Designing a nanobody against a bacterial DUF2190 family protein

A proline at the end of a strand sat in the middle of the site on this bacterial DUF2190 family protein, with acidic residues nearby. All outcomes below were predicted from computer models of the target and nanobody together, and none was measured.

Target sequence: MVLTENYDAEGKVGALILYKVAGGAHIYKGALVCLNGDGYAVGGSDTAGYKFIGVAYEEVDNSGGSDGEVSIRVLKTGSFLYPIESSQQSDLGASAYVKDDGEVALTTTNSILAGYICERPSASSVRVRIDNAVR

Starting nanobody: QVQLVESGGGLVQPGGSLRLSCVDSRSIISRYLMNWYRQAPGKERELVAALFRGGSTYYADSVKGRFTISRDNAKNTVYLQMRDLKPEDTAVYYCNLFFPGSTELLPWGQGTQVTVSS

Backbone model:
Amino acid sequence: MVLTENYDAEGKVGALILYKVAGGAHIYKGALVCLNGDGYAVGGSDTAGYKFIGVAYEEVDNSGGSDGEVSIRVLKTGSFLYPIESSQQSDLGASAYVKDDGEVALTTTNSILAGYICERPSASSVRVRIDNAVR
Amino acid sequence: QVQLVESGGGLVQPGGSLRLSCVDSRSIISRYLMNWYRQAPGKERELVAALFRGGSTYYADSVKGRFTISRDNAKNTVYLQMRDLKPEDTAVYYCNLFFPGSTELLPWGQGTQVTVSS
Repeated sequence: MVLTENYDAEGKVGALILYKVAGGAHIYKGALVCLNGDGYAVGGSDTAGYKFIGVAYEEVDNSGGSDGEVSIRVLKTGSFLYPIESSQQSDLGASAYVKDDGEVALTTTNSILAGYICERPSASSVRVRIDNAVR
Repeated sequence: QVQLVESGGGLVQPGGSLRLSCVDSRSIISRYLMNWYRQAPGKERELVAALFRGGSTYYADSVKGRFTISRDNAKNTVYLQMRDLKPEDTAVYYCNLFFPGSTELLPWGQGTQVTVSS
């Protein structure tokens, strides 16, 4: 359908979004968060079919629950510090990929983009801006 | 608030050894990147060693082969074993843990002084 008049769509601020958590998952504050193949939030990992959705605003423990029994708020914007096993100054601007729920890498098997490197505090850490990677 | 307490520094002769300890009040060291930094007078603080939660390590070139980072999860302690110490290793040593997804680095503690002199 093509609009023929103005439409006042109901909007919400998109910086912090609620997602249902997979059964068995325990997601820690600050974790890289993915959706699994069934559309539930899990701690990030280098897993085929996972989609990066942002950074956990809070800790949520669904380790004893079923799919969707609890939900988690996920940050969809910003830049966050993550461990990286090796970085150089020339890595500024490079893609960072989800290695696990608390670490990024410059290369991974499944290439789940977490964002772009915008700061290098040390050889073992980077700041990752997630705005253009979150789904 | 996580607090880390460094200890084990002291005065040692060149070629000597020390083991630094970093004790975690919240029992969370197994989940995070653990770092040792050092700062000599008039110099910037530098990363010396890192222990990733998966067990891989990083060492600064100046200490490779001489320093070993490790942890004992049962004791909530991270160690820096320093061997073949040299006068240029003289510094205040700080441990720090890295919270993934934080927007700022943690504040530094008091540190532990290592002095290597003949």

Numbering runs sequentially along each chain, and mutations always refer to the binder. The starting nanobody surrounded that proline, Pro83, with side chains from all three CDR loops.

The first candidate changed Arg31 to Lys and Leu33 to Pro in CDR1. Arg31 had grazed the target's Tyr28, and Leu33 had rested on its Pro83. The pair was predicted to be deleterious. Pro33 still met Pro83, Lys31 made no lasting contact, and the binder's Phe52 lost the target's Glu103. Proline may have strained the loop, though neither mutation was tested alone.

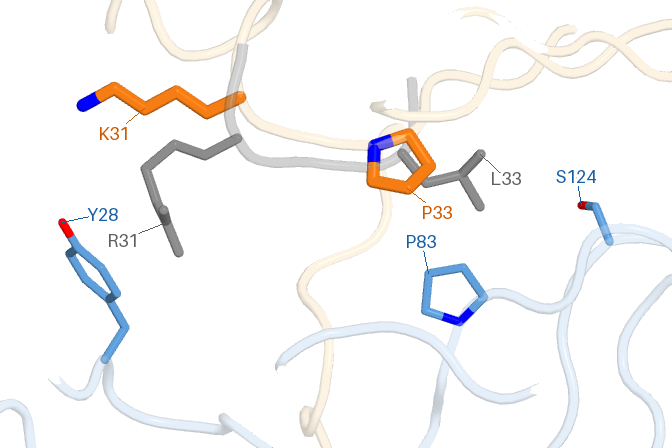
Leu33 to Pro and Arg31 to Lys near target Tyr28, Pro83 and Ser124, with old side chains gray, new ones orange and target residues blue. Dashes in these pictures mark polar contacts in a single prediction; a bond that most other predictions lack is treated as absent in the text.

The starting design next received Leu33 to Arg, Ser56 to Arg and Gly101 to Ser. Besides Leu33's contact with Pro83, this involved two hydrogen bonds to the target: CDR2's Ser56 with Glu85, and CDR3's Gly101 with Leu81, backbone to backbone. The candidate was predicted to bind much more weakly. No reliable arrangement emerged, so any of the three could have been responsible.

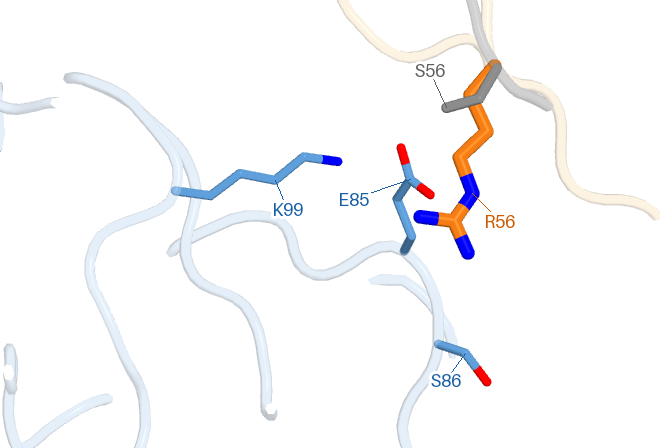
Ser56 to Arg, overlaid on the earlier pose, near target Glu85, Ser86 and Lys99.

Another candidate combined Leu33 to Pro, Arg53 to His and Gly101 to Arg. Alongside the Pro83 and Leu81 contacts, it involved CDR2's Arg53, which formed salt bridges with the target's Asp100 and Asp101. It came out far behind in the prediction, with its placement uncertain. Histidine, shorter and mostly uncharged, was probably a poor partner for two aspartates.

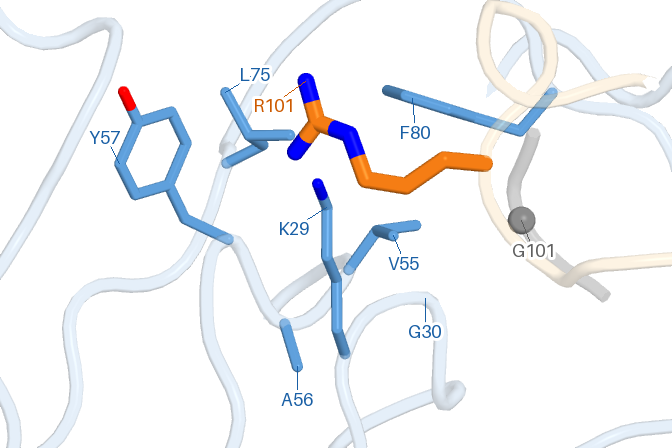
Gly101 to Arg, overlaid on the earlier pose, near target Lys29, Gly30, Tyr57 and Phe80.

Tyr58 to Leu in CDR2 was paired with Glu104 to Gln in CDR3. Tyr58 had leaned on the target's Ala123, while Glu104 only brushed its Leu81. These mutations were predicted to be beneficial, and both entered the working design. Leu58 reached Ser124 as well as Ala123, and Gln104 lightly touched Leu81 and Arg127. The smaller leucine may have fitted this target loop better, although removing the glutamate's charge could also have mattered.

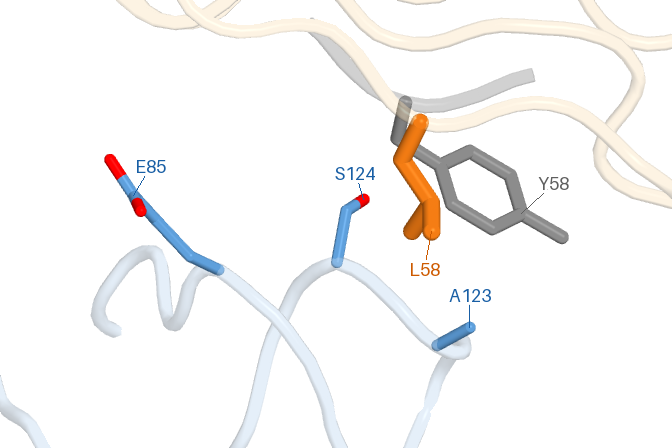
Tyr58 to Leu beside target Glu85, Ala123 and Ser124.

Then came Gly101 to Trp and Ser102 to Gly, at the two residues whose backbones hydrogen-bonded to the target's Leu81. The change was predicted to destabilize the complex severely, and the model could not place the binder with confidence. Backbone pairing requires close approach, which tryptophan might have blocked, while the new glycine might have loosened the loop.

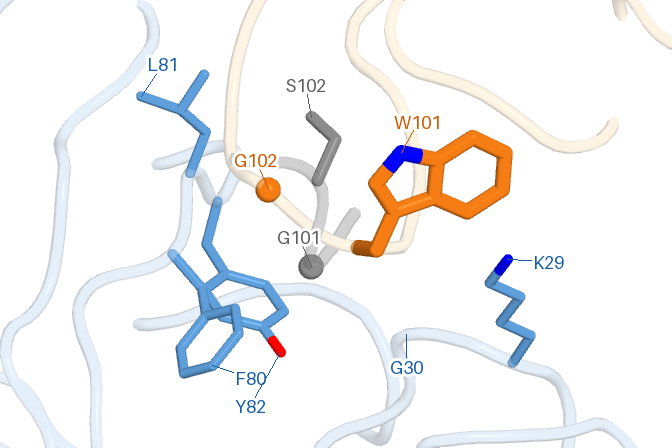
Gly101 to Trp and Ser102 to Gly, overlaid on the earlier pose, near target Phe80, Leu81 and Tyr82.

Pro100 to Phe was tried alone. This CDR3 proline had nestled against the target's Tyr82, Pro83 and Gly102. The mutation was predicted to be harmful. Phenylalanine kept Tyr82 and Gly102 and added Gly30 and Ala31, but lost Pro83. The new contacts apparently did not compensate for that loss, or for proline's rigidity next to the paired backbone.

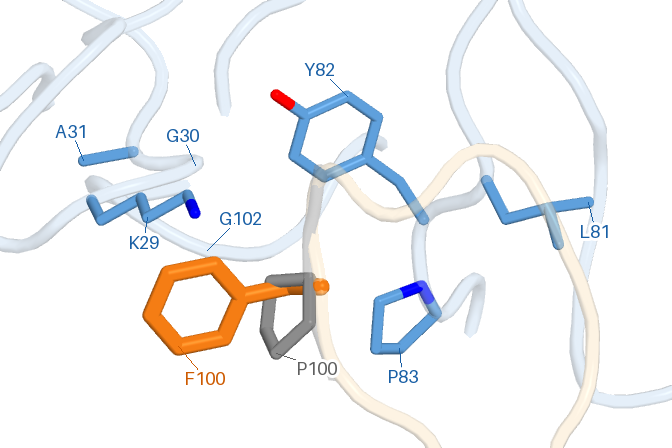
Pro100 to Phe among target Gly30, Ala31, Tyr82, Pro83 and Gly102.

The next candidate carried Leu33 to Met, Met34 to Val and Leu105 to Pro. Leu33 now touched the target's Pro83 and Ser124, Met34 had no stable partner there, and CDR3's Leu105 lay against Leu81. The trio was predicted to bind more tightly and became the working design. Met33 kept the same partners, Val34 stayed out of the interface, and Pro105 only skimmed Leu81, so the contacts did not explain the gain.

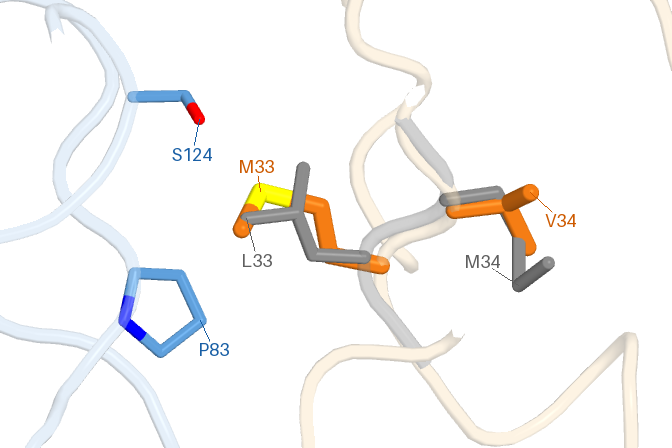
Leu33 to Met and Met34 to Val, with target Pro83 and Ser124.

Asn35 to His, Ser102 to Asp and Thr103 to Val followed. On the target, Asn35 had hydrogen-bonded to Ser124 and Ser102 to Leu81, while Thr103 touched Phe80 and made a backbone hydrogen bond with Arg127. The set was predicted to be strongly deleterious. Asp102 still bonded to the Leu81 backbone, contacted Phe80 and gained a salt bridge with Arg127. However, His35 lost Ser124, and Val103 traded its partners for Lys29. The binder's Leu47 and Pro100 also lost Ser122 and Pro83, respectively. One new charge pair seemingly could not offset such widespread disruption.

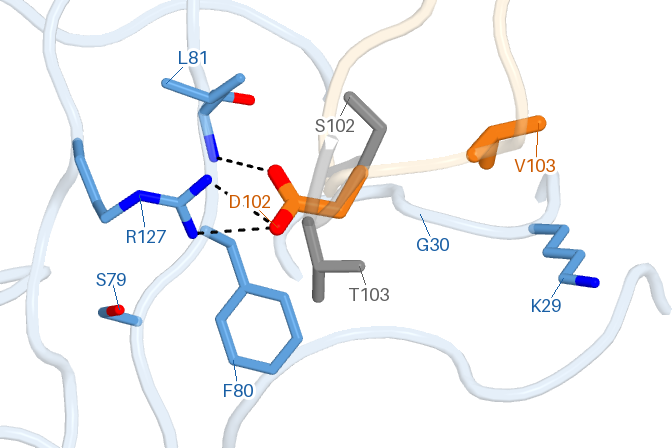
Ser102 to Asp and Thr103 to Val near target Lys29, Phe80, Leu81 and Arg127.

Phe52 to Leu altered a CDR2 residue spanning the target's Pro83, Ile84, Glu85 and Ser124. This single mutation was predicted to weaken binding greatly, leaving no dependable pose. Hydrophobicity alone seemed insufficient, perhaps because only a broad, flat ring could cover this patch.

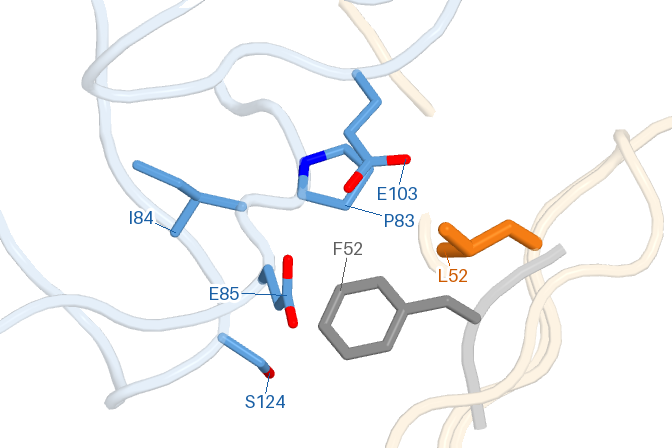
Phe52 to Leu beside target Pro83, Ile84, Glu85 and Ser124.

Ser56 to Gln was combined with Phe98 to Ile. Ser56 had bonded to the target's Glu85, and CDR3's Phe98 had covered its Leu81, Tyr82, Pro83 and Ser125. The prediction put this candidate far behind. Gln56 preserved the hydrogen bond, but Ile98 lost Leu81 and Tyr82, even as the binder's Phe52 regained Glu103 and Pro105 settled onto Leu81. Isoleucine, which branches close to its backbone, may have fitted the strand poorly, though glutamine could have contributed.

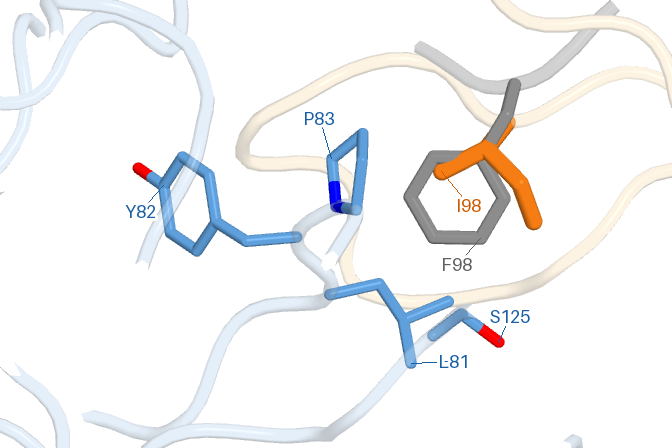
Phe98 to Ile beside target Leu81, Tyr82, Pro83 and Ser125.

Asn35 to Gln and Phe52 to Lys revisited the hydrogen bond to the target's Ser124 and the ring over its Pro83. Together they were predicted to be very harmful, and the binding geometry was unresolved. Lysine presumably could not replace the ring's flat surface, and the longer glutamine may have overshot its partner.

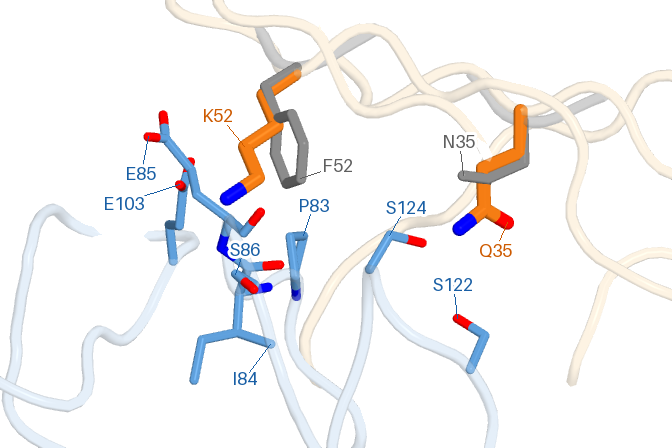
Phe52 to Lys and Asn35 to Gln, overlaid on the earlier pose, near target Pro83, Glu85 and Ser124.

Arg53 to Ser and Pro100 to Ile involved the salt bridges to the target's aspartates and the contact with its Tyr82, Pro83 and Gly102. A large destabilization was predicted, with no trustworthy model of the complex. Losing the positive charge, the proline's rigidity or both could account for it.

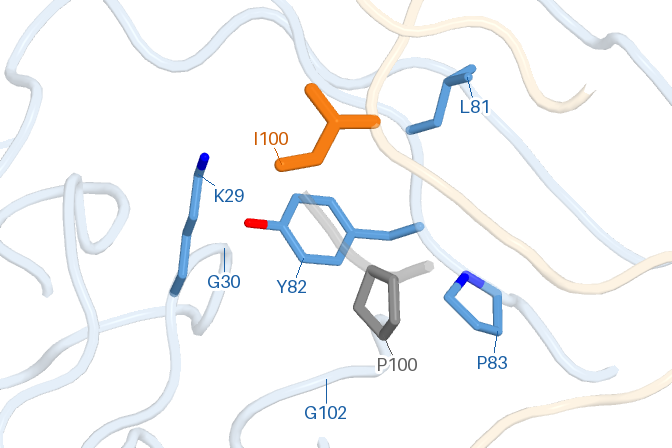
Pro100 to Ile, overlaid on the earlier pose, near target Tyr82, Pro83 and Gly102.

Ser56 to Lys and Gly101 to Ala changed the residues bonded to the target's Glu85 and Leu81. Predicted binding was much weaker, and the nanobody's position was again uncertain. Even a methyl group may have crowded the backbone pairing, but the lysine's effect could not be separated.

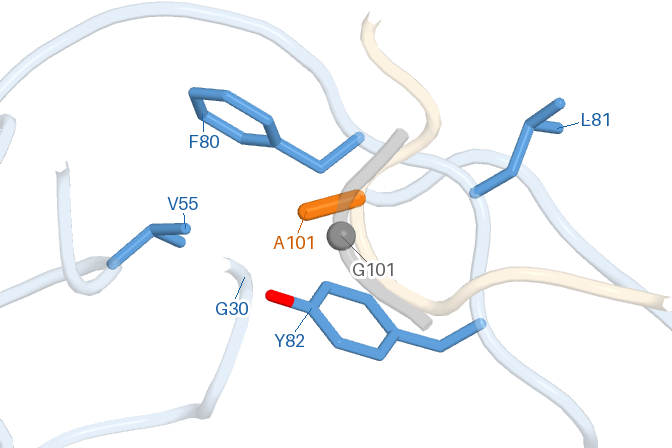
Gly101 to Ala near target Gly30, Phe80, Leu81 and Tyr82.

A further candidate joined Arg53 to Lys, Pro100 to Lys and Gly101 to Leu, at residues facing the target's aspartate pair and its Leu81 to Pro83 stretch. It fell far behind in the prediction and found no convincing pose. Position 53 stayed positive, so the CDR3 mutations were plausible causes, although lysine cannot reproduce all of arginine's hydrogen bonds.

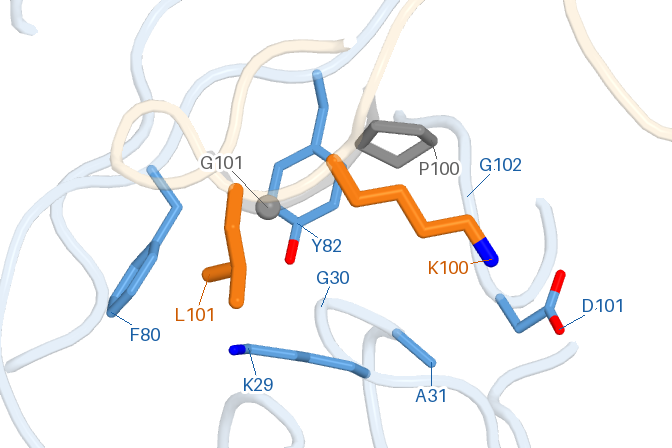
Gly101 to Leu and Pro100 to Lys near target Gly30, Phe80, Tyr82 and Asp101.

Phe98 to Leu returned to the side chain covering the target's Leu81, Tyr82, Pro83 and Ser125. It was predicted to be helpful and was kept. Leu98 gave up Ser125 but, unlike isoleucine, held the other three, and the binder's framework Tyr37 gained contact with the target's Ser122. The smaller side chain may have let the framework approach more closely.

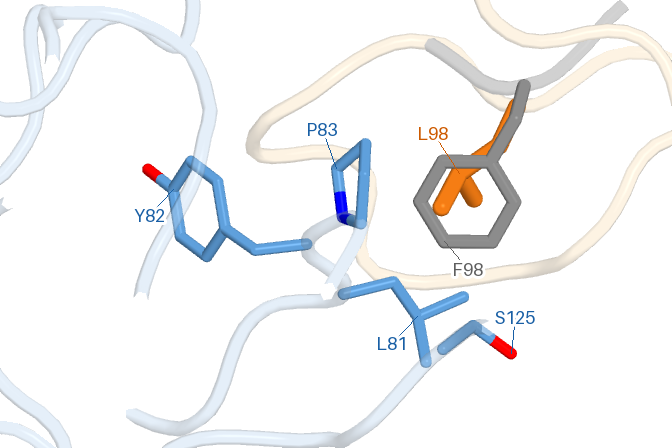
Phe98 to Leu beside target Leu81, Tyr82, Pro83 and Ser125.

That candidate was the best overall, predicted to bind much more tightly than the start through a confidently modeled interface. It carried Leu33 to Met, Met34 to Val, Tyr58 to Leu, Phe98 to Leu, Glu104 to Gln and Leu105 to Pro.

Final nanobody: QVQLVESGGGLVQPGGSLRLSCVDSRSIISRYMVNWYRQAPGKERELVAALFRGGSTLYADSVKGRFTISRDNAKNTVYLQMRDLKPEDTAVYYCNLLFPGSTQPLPWGQGTQVTVSS

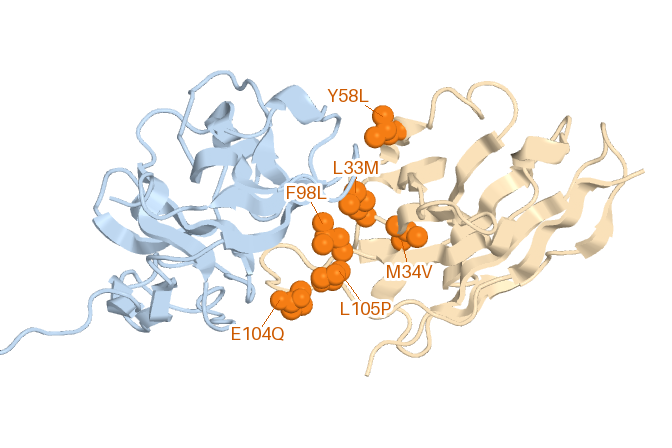
The whole final complex, with the target pale blue, the binder pale orange and side chains that differ from the start as orange spheres.

The predictions favored nonpolar binder side chains around the target's Pro83: an aromatic ring at 52, leucine at 98, proline at 100 and methionine or leucine at 33. They also favored keeping the binder's Gly101, Ser102 and Thr103 along the target's Leu81 and Arg127, Arg53 against its aspartates, Ser56 at its Glu85, and Asn35 and Leu58 at its Ser124, though these positions were only changed in combinations. The predictions argued against removing the ring at 52 or replacing the proline at 100 and, less conclusively, against proline at 33, isoleucine at 98 or any side chain at 101.